# Designing a minibinder for a Cytophagales alpha/beta fold hydrolase

The target was an alpha/beta fold hydrolase from Cytophagales, possibly a single domain of it.

Target sequence: MKKFILLFLLPLNLMAIDPDPKYILTPDSIGWEYEQLVLNTPDGNDLNTWIYAPNAENEKDEVLILAYPDAGNMSYFVYHASVLANLGYTVITFDYRGFGKSSDFEIKSDHLFQTEFSIDLKTVVQFAANRFENKNIGIWAWSMGTMVTTYSWPSIKDTVDFLIFDAFVMNPENSY

Starting binder: VEEIVRDVVDLIKKAPRKKSPGAKYVILIVRDEDGNILKYKILTEDDPGVDFDDLEAVIAEFNR

Computed backbone of the complex, before any changes:
């Protein structure tokens, strides 16, 4: 089975970038403590970013950045992040440009924006490494997030300590 | 959601803990349509034939 690109890179016929400017949930709405901030990319974009406070009783030495799929925004993953934070991880989510409350950006649903979104991810990675100097930096990526992480890897590999690539398709016939 | 997250955490716990500087790892997961793990692999810098400078090659080897 030699379909290298299809398992961890979405085929173009499955890619449908569908950002949402509205949040469906916030961490404080489910009782989770978080910090909101804006990160500035080197190419002039503002990224709305949330840092979930880890459960202090079992705080771990890992930070997890969520590189989520091609639809919605970071508010779609508040439950993912809060479960991680309750288990002691520091969790960072962010809106890609054109998503949520980050800078406006023209999204064409049939276009891959690996370059642009990789700058966004790199910005978050650099911030995390700077802010949490004594913690290991990891990325949990799935769907579009795996493509963005792979494209950004040459520029972040010396900063990122671990990756989790969560793929749902081994070949194009799998229905995810 | 909680089950999917706990699967990931369980795999992080199986990865080598960083007790010396510079050890990196990659966890690769494939799930079925219900979210159950079908296949996973934990690859470290110390594994033979693994080159973390070439992430696409690491992914391609997993798909072999």
């Amino acid at each position: 089975m030699k379909k290298f690109i299809l398992l961890f890179l979405l085929p173009l016929n499955l890619m449908a970038i569908d950002p949402d400017p509205k949040y469906i949930l916030t961490p404080d709405s489910i009782g989770w403590e978080y910090e909101q901030l804006v990160l500035n990319t080197p190419d002039g974009n503002d990224l709305n970013t949330w840092i979930y406070a880890p459960n202090a009783e079992n705080e771990k030495d890992e930070v997890l950045i969520l590189a989520y799929p091609d639809a919605g925004n970071m508010s779609y993953f508040v439950y993912h992040a809060s479960v991680l934070a309750n288990l002691g991880y520091t969790v960072i989510t962010f809106d890609y440009r054109g998503f949520g409350k980050s800078s406006d950006f023209e999204i064409k649903s049939d276009h891959l924006f690996q370059t642009e979104f990789s700058i966004d991810l790199k910005t978050v990675v650099q911030f995390a490494a700077n802010r949490f100097e004594n913690k290991n930096i990891g990325i949990w990526a799935w769907s579009m997030g795996t493509m963005v992480t792979t494209y950004s890897w040459p520029s972040i590999k010396d900063t990122v300590d671990f990756l989790i690539f969560d793929a749902f398709v081994m070949n194009p016939e799998n229905s995810y | 959601v909680e089950e999917i997250v706990r699967d990931v955490v369980d795999l992080i716990k199986k990865a080598p803990r960083k007790k010396s500087p510079g050890a990196k790892y990659v966890i690769l997961i494939v799930r079925d349509e219900d979210g159950n793990i079908l296949k996973y692999k934990i690859l470290t810098e110390d594994d033979p034939g693994v080159d973390f400078d070439d992430l696409e090659a690491v992914i391609a080897e997993f798909n072999r």

All structures and binding outcomes here were predicted by computer, and none was measured.

## The binder's strands and second helix

The first variant put alanine in place of Leu28, arginine in place of Lys39 and glutamine in place of Asn63, and was predicted to bind comparably to the start. On the binder's first strand, Leu28 had rested against target Phe8 and Phe165, whereas the smaller alanine only grazed Phe165. In the second helix, Gln63 gave up the asparagine's hydrogen bond to the target's Phe4 backbone and its contact with Leu7. Position 39 stayed clear of the target. The start remained the working design.

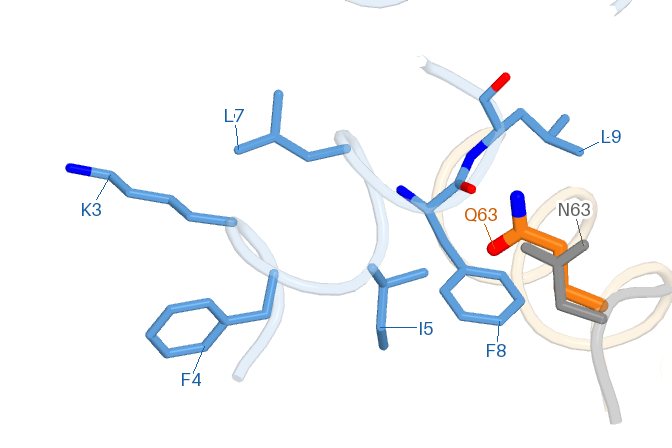
Glutamine (new, orange) in place of Asn63 (old, gray), with target residues including Phe4, Leu7 and Phe8 in blue. Here and below, any dashes link polar atoms that lie close in one sampled model; the discussion ignores those that don't recur across predictions.

With arginine in place of Lys14, threonine in place of Val30 and leucine in place of Phe52, the predicted verdict was favorable. Position 14 made no lasting target contact, and Thr30 traded the valine's packing against target Leu7 for a faint touch on Ala167. Leu52 kept a loop hydrogen bond to target Trp153, made through the binder's backbone. These contacts did not explain the gain, and all three edits entered the working design together.

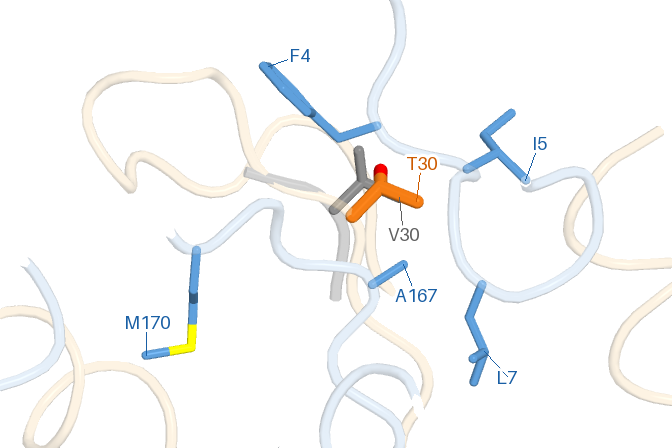
Threonine in place of Val30, with target Leu7, Ala167 and Met170.

## The first helix

Arginine in place of Lys18 seemed not to matter for predicted binding. The lysine had only brushed target Asn136, while arginine hydrogen-bonded to it and formed a salt bridge with Asp161. Such polar contacts may gain little because they compete with water. The edit was not kept.

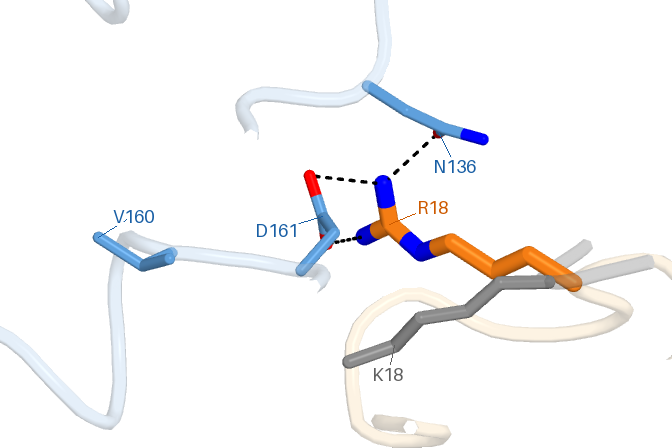
Arginine in place of Lys18, with target Asn136, Val160 and Asp161.

A binder with tyrosine in place of Val5, asparagine in place of Lys18 and isoleucine in place of Leu52 was predicted to be weaker than the working design. Val5 had nestled among target His80, Val83, Leu84 and Trp140. Tyrosine added a hydrogen bond to His80 but lost Trp140, and binder Val1 and Ile4 lost their packing too. Asn18 made no stable contact, and Ile52 kept the backbone bond. The bulky ring may have unseated the helix, though it was not tested alone. The variant was dropped.

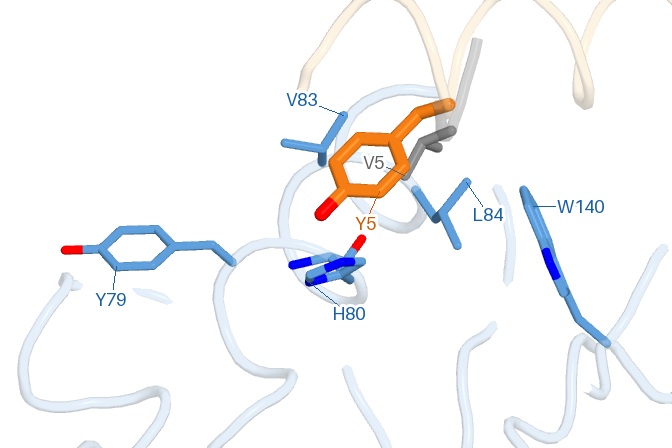
Tyrosine in place of Val5, with target His80, Val83, Leu84 and Trp140.

For glutamine in place of Glu2, the computed verdict was neutral. It firmed up a marginal contact with target Val83, apparently too small a change to count, and Glu2 stayed.

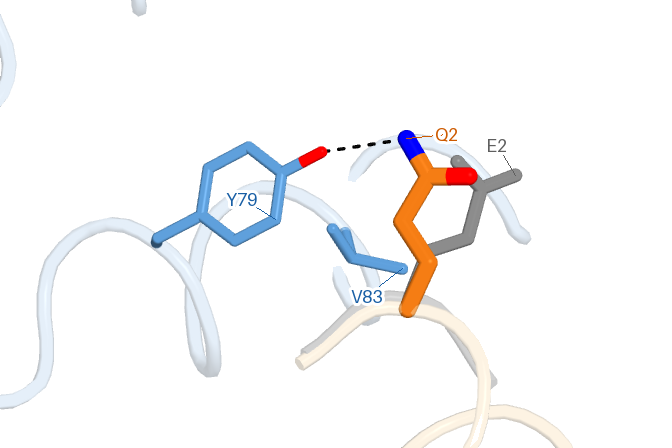
Glutamine in place of Glu2, with target Tyr79 and Val83.

Glutamate in place of Pro16 seemed to help predicted binding and joined the working design. Proline had made no lasting contact, and glutamate sat near target Glu62, where like charges should repel. Binder Lys24 did regain a hydrogen bond to the target's Val160 backbone. One plausible explanation was relief from proline, which lacks the backbone hydrogen that helps hold a helix together.

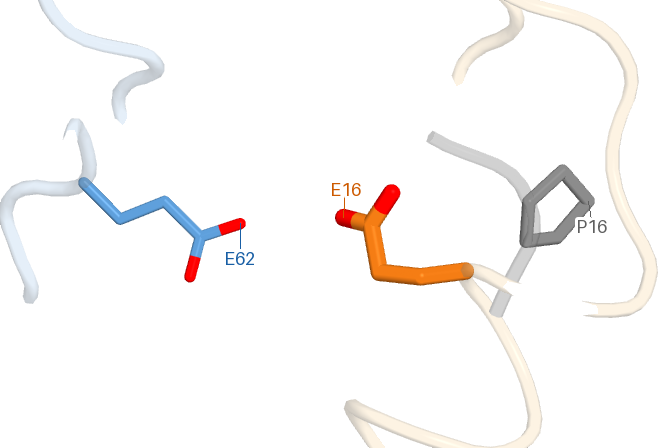
Glutamate in place of Pro16, with target Glu62.

## Both helices and the paired strand

The binder with proline in place of Glu56 was predicted to be comparable to the working design. Either residue lay against target Thr150, suggesting that this spot in the second helix needed no charge. The edit was set aside.

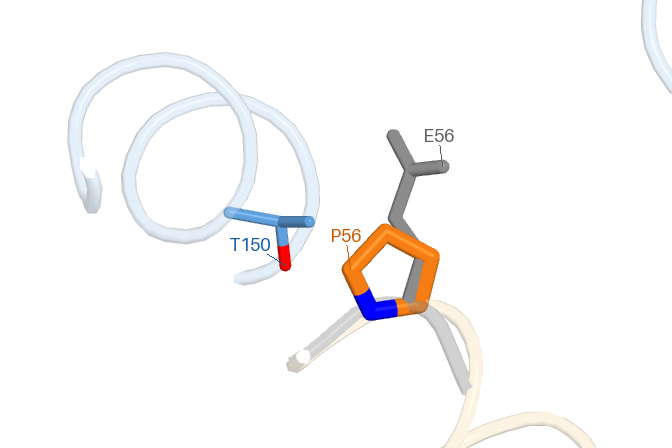
Proline in place of Glu56, with target Thr150.

With tyrosine in place of Val8, tyrosine in place of Glu16 and alanine in place of Glu56, the predicted verdict was strongly unfavorable. Tyr8 kept the valine's contacts with target Trp140 and Ile164 and added a hydrogen bond to Asp166. Tyr16 hydrogen-bonded to target Glu62, while Ala56 scarcely reached Thr150. Despite some new packing elsewhere, binder Ile4 lost target Trp140 and binder Val9 lost Leu87. Crowding at position 8 was a plausible but unproven cause, and none of the edits was kept.

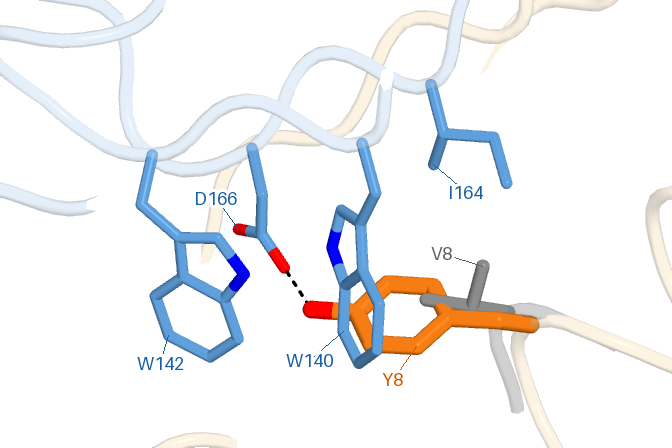
Tyrosine in place of Val8, with target Trp140, Trp142, Ile164 and Asp166.

Leucine in place of Val5, aspartate in place of Lys24 and leucine in place of Ile27 together seemed to hurt predicted binding badly. Leu5 lost target Leu84, while binder Val1 lost Tyr79 and binder Ile4 lost Trp140. In the loop before the first strand, Asp24 gave up the lysine's hydrogen bonds to the target backbone at Lys157 and Val160, and put a negative charge beside Asp161. Leu27 preserved the backbone pairing with target Leu163 and Phe165. Both the larger residue at 5 and the charge reversal at 24 were suspects, and the variant was discarded.

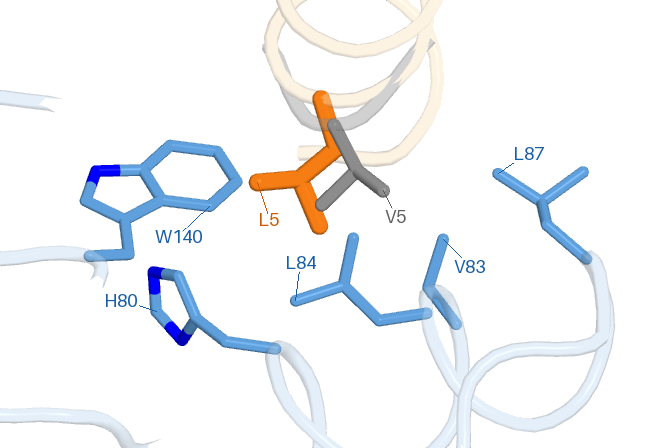
Leucine in place of Val5, with target His80, Val83, Leu84, Leu87 and Trp140.

## The margins of the interface

A binder with alanine in place of Thr44 was expected to match the working design. Neither residue engaged the target from this position on the second strand, and Thr44 stayed.

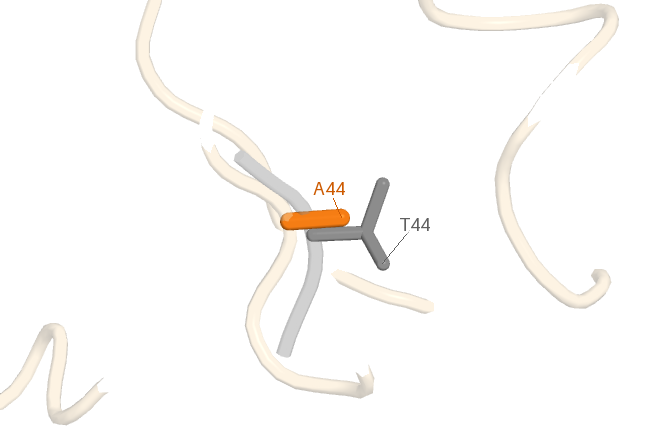
Alanine in place of Thr44, with no target residue near enough to draw.

For lysine in place of Ala23, the predicted verdict was neutral. The longer loop residue just reached target Asp161 but formed no salt bridge, and it was not adopted.

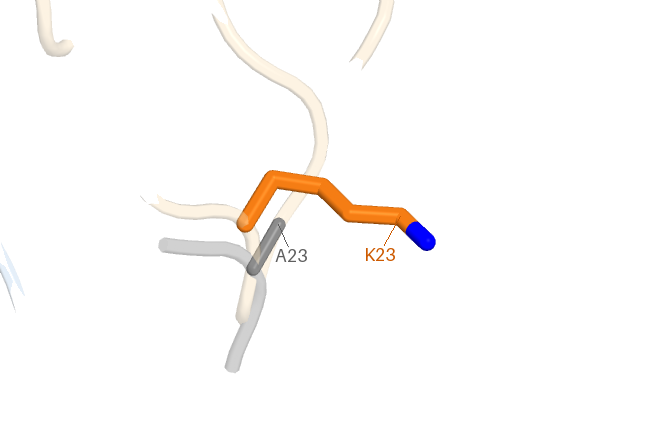
Lysine in place of Ala23, with no target residue near enough to draw.

Phenylalanine in place of Glu2 seemed to make little difference to predicted binding. The ring leaned on target Val83, as glutamate by then did, while binder Val9 lost Leu87. Position 2 appeared to accept very different side chains, and Glu2 remained.

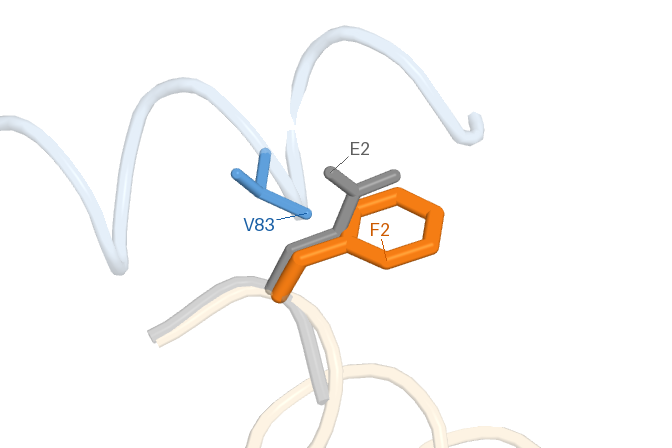
Phenylalanine in place of Glu2, with target Val83.

## Side chains along the strands and helices

The binder with aspartate in place of Glu16, valine in place of Ile29 and aspartate in place of Glu56 was predicted to be comparable to the working design. Asp16 still faced the like charge of target Glu62, and Asp56 only grazed Thr150. Val29 retained its packing on target Asp166 and its backbone bonds to Phe165 and Ala167, as suits another strand-favoring, beta-branched residue. The edits were not carried forward.

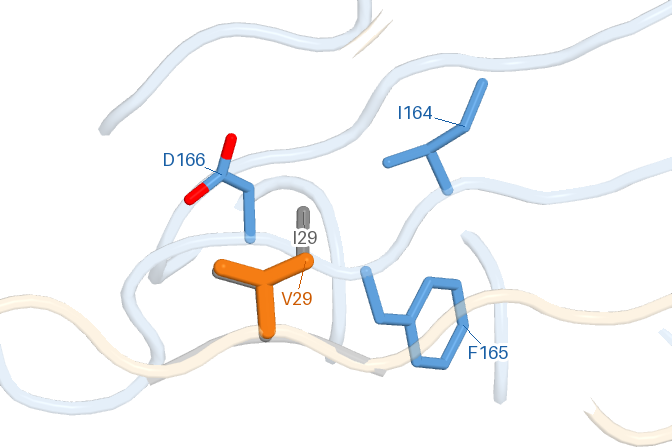
Valine in place of Ile29, with target Ile164, Phe165 and Asp166.

For leucine in place of Ile4, the computed verdict was neutral. Packing against target Trp140 faded to light touches on Trp140 and Met170. The loss of this contact in the weaker variants was therefore probably a symptom rather than the cause. Ile4 stayed.

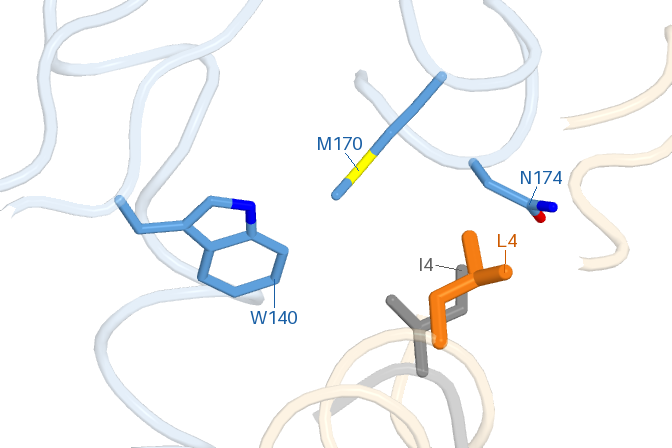
Leucine in place of Ile4, with target Trp140, Met170 and Asn174.

Asparagine in place of Ile4, isoleucine in place of Val26 and lysine in place of Leu55 seemed to leave predicted binding about unchanged. Asn4 let go of target Trp140. Lys55 kept target Thr150 and Trp153 but lost Leu163 and Phe165, while the larger Ile26 held Leu163 and newly reached Phe165, perhaps compensating. Binder Asp53 also replaced Leu52 as the hydrogen-bond partner of Trp153. The working design was unchanged.

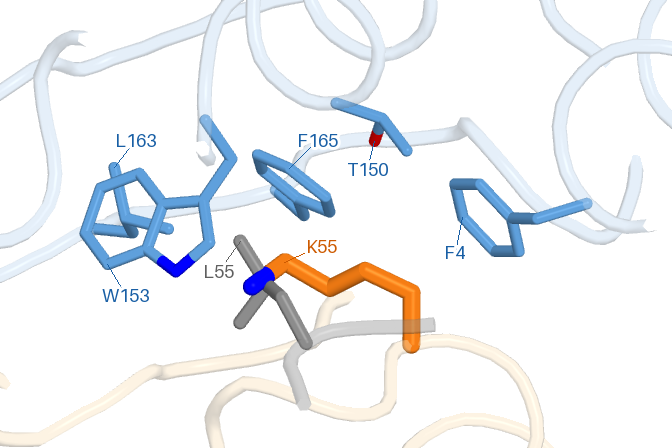
Lysine in place of Leu55, with target Thr150, Trp153, Leu163 and Phe165.

A binder with glutamate in place of Lys13, valine in place of Leu43 and proline in place of Glu56 was predicted to be stronger, and became the working design. Lys13 had made no lasting contact from the first helix, but Glu13 formed a salt bridge with target Lys60. Position 43 stayed off the target, and Pro56, earlier neutral alone, again lay against Thr150. The new charge pair was the likeliest contributor, although no variant isolated it.

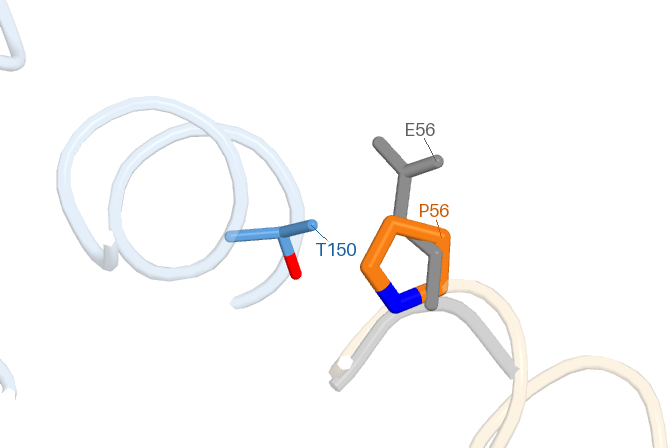
Proline in place of Glu56, with target Thr150.

## The whole interface

That variant was the best overall, predicted to bind far better than the start and with a confidently modelled interface. It carried Glu13, Arg14, Glu16, Thr30, Val43, Leu52 and Pro56.

Final binder: VEEIVRDVVDLIERAERKKSPGAKYVILITRDEDGNILKYKIVTEDDPGVDLDDLPAVIAEFNR

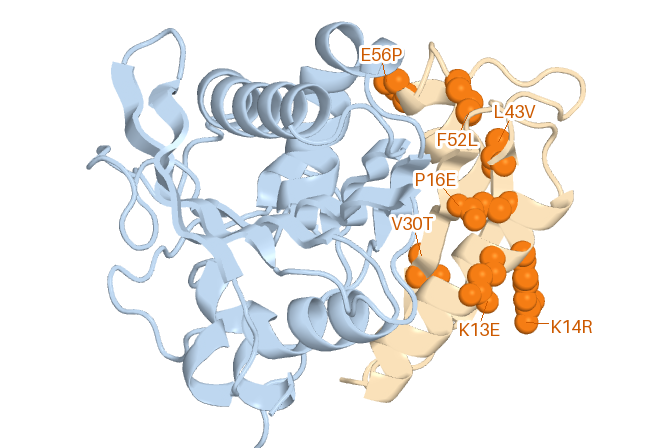
The final complex, with the target pale blue, the binder pale orange and side chains that differ from the start as orange spheres.

The predictions favored a binder whose first strand pairs with the target's backbone from Asp161 to Ala167, through Tyr25, Ile27 and Ile29. Hydrophobic Val26, Leu28, Leu55 and Ile59 covered target Leu163 and Phe165, with some room for substitution. On the first helix, compact valines at 5, 8 and 9 suited the surface formed by target His80, Val83, Leu84, Leu87, Tyr89, Trp140 and Ile164.

Around this core, the favored design paired binder Glu13 with target Lys60, Arg31 with Asp166 and Asp53 with Lys157, and kept Lys24 beside Asp161. Glutamate was preferred to proline at 16, while positions 2, 4 and 56 were forgiving. The predictions argued against larger side chains at 5 or 8 and an acid at 24, although each was tested only alongside other edits. An added hydrogen bond or salt bridge was no guarantee of better predicted binding.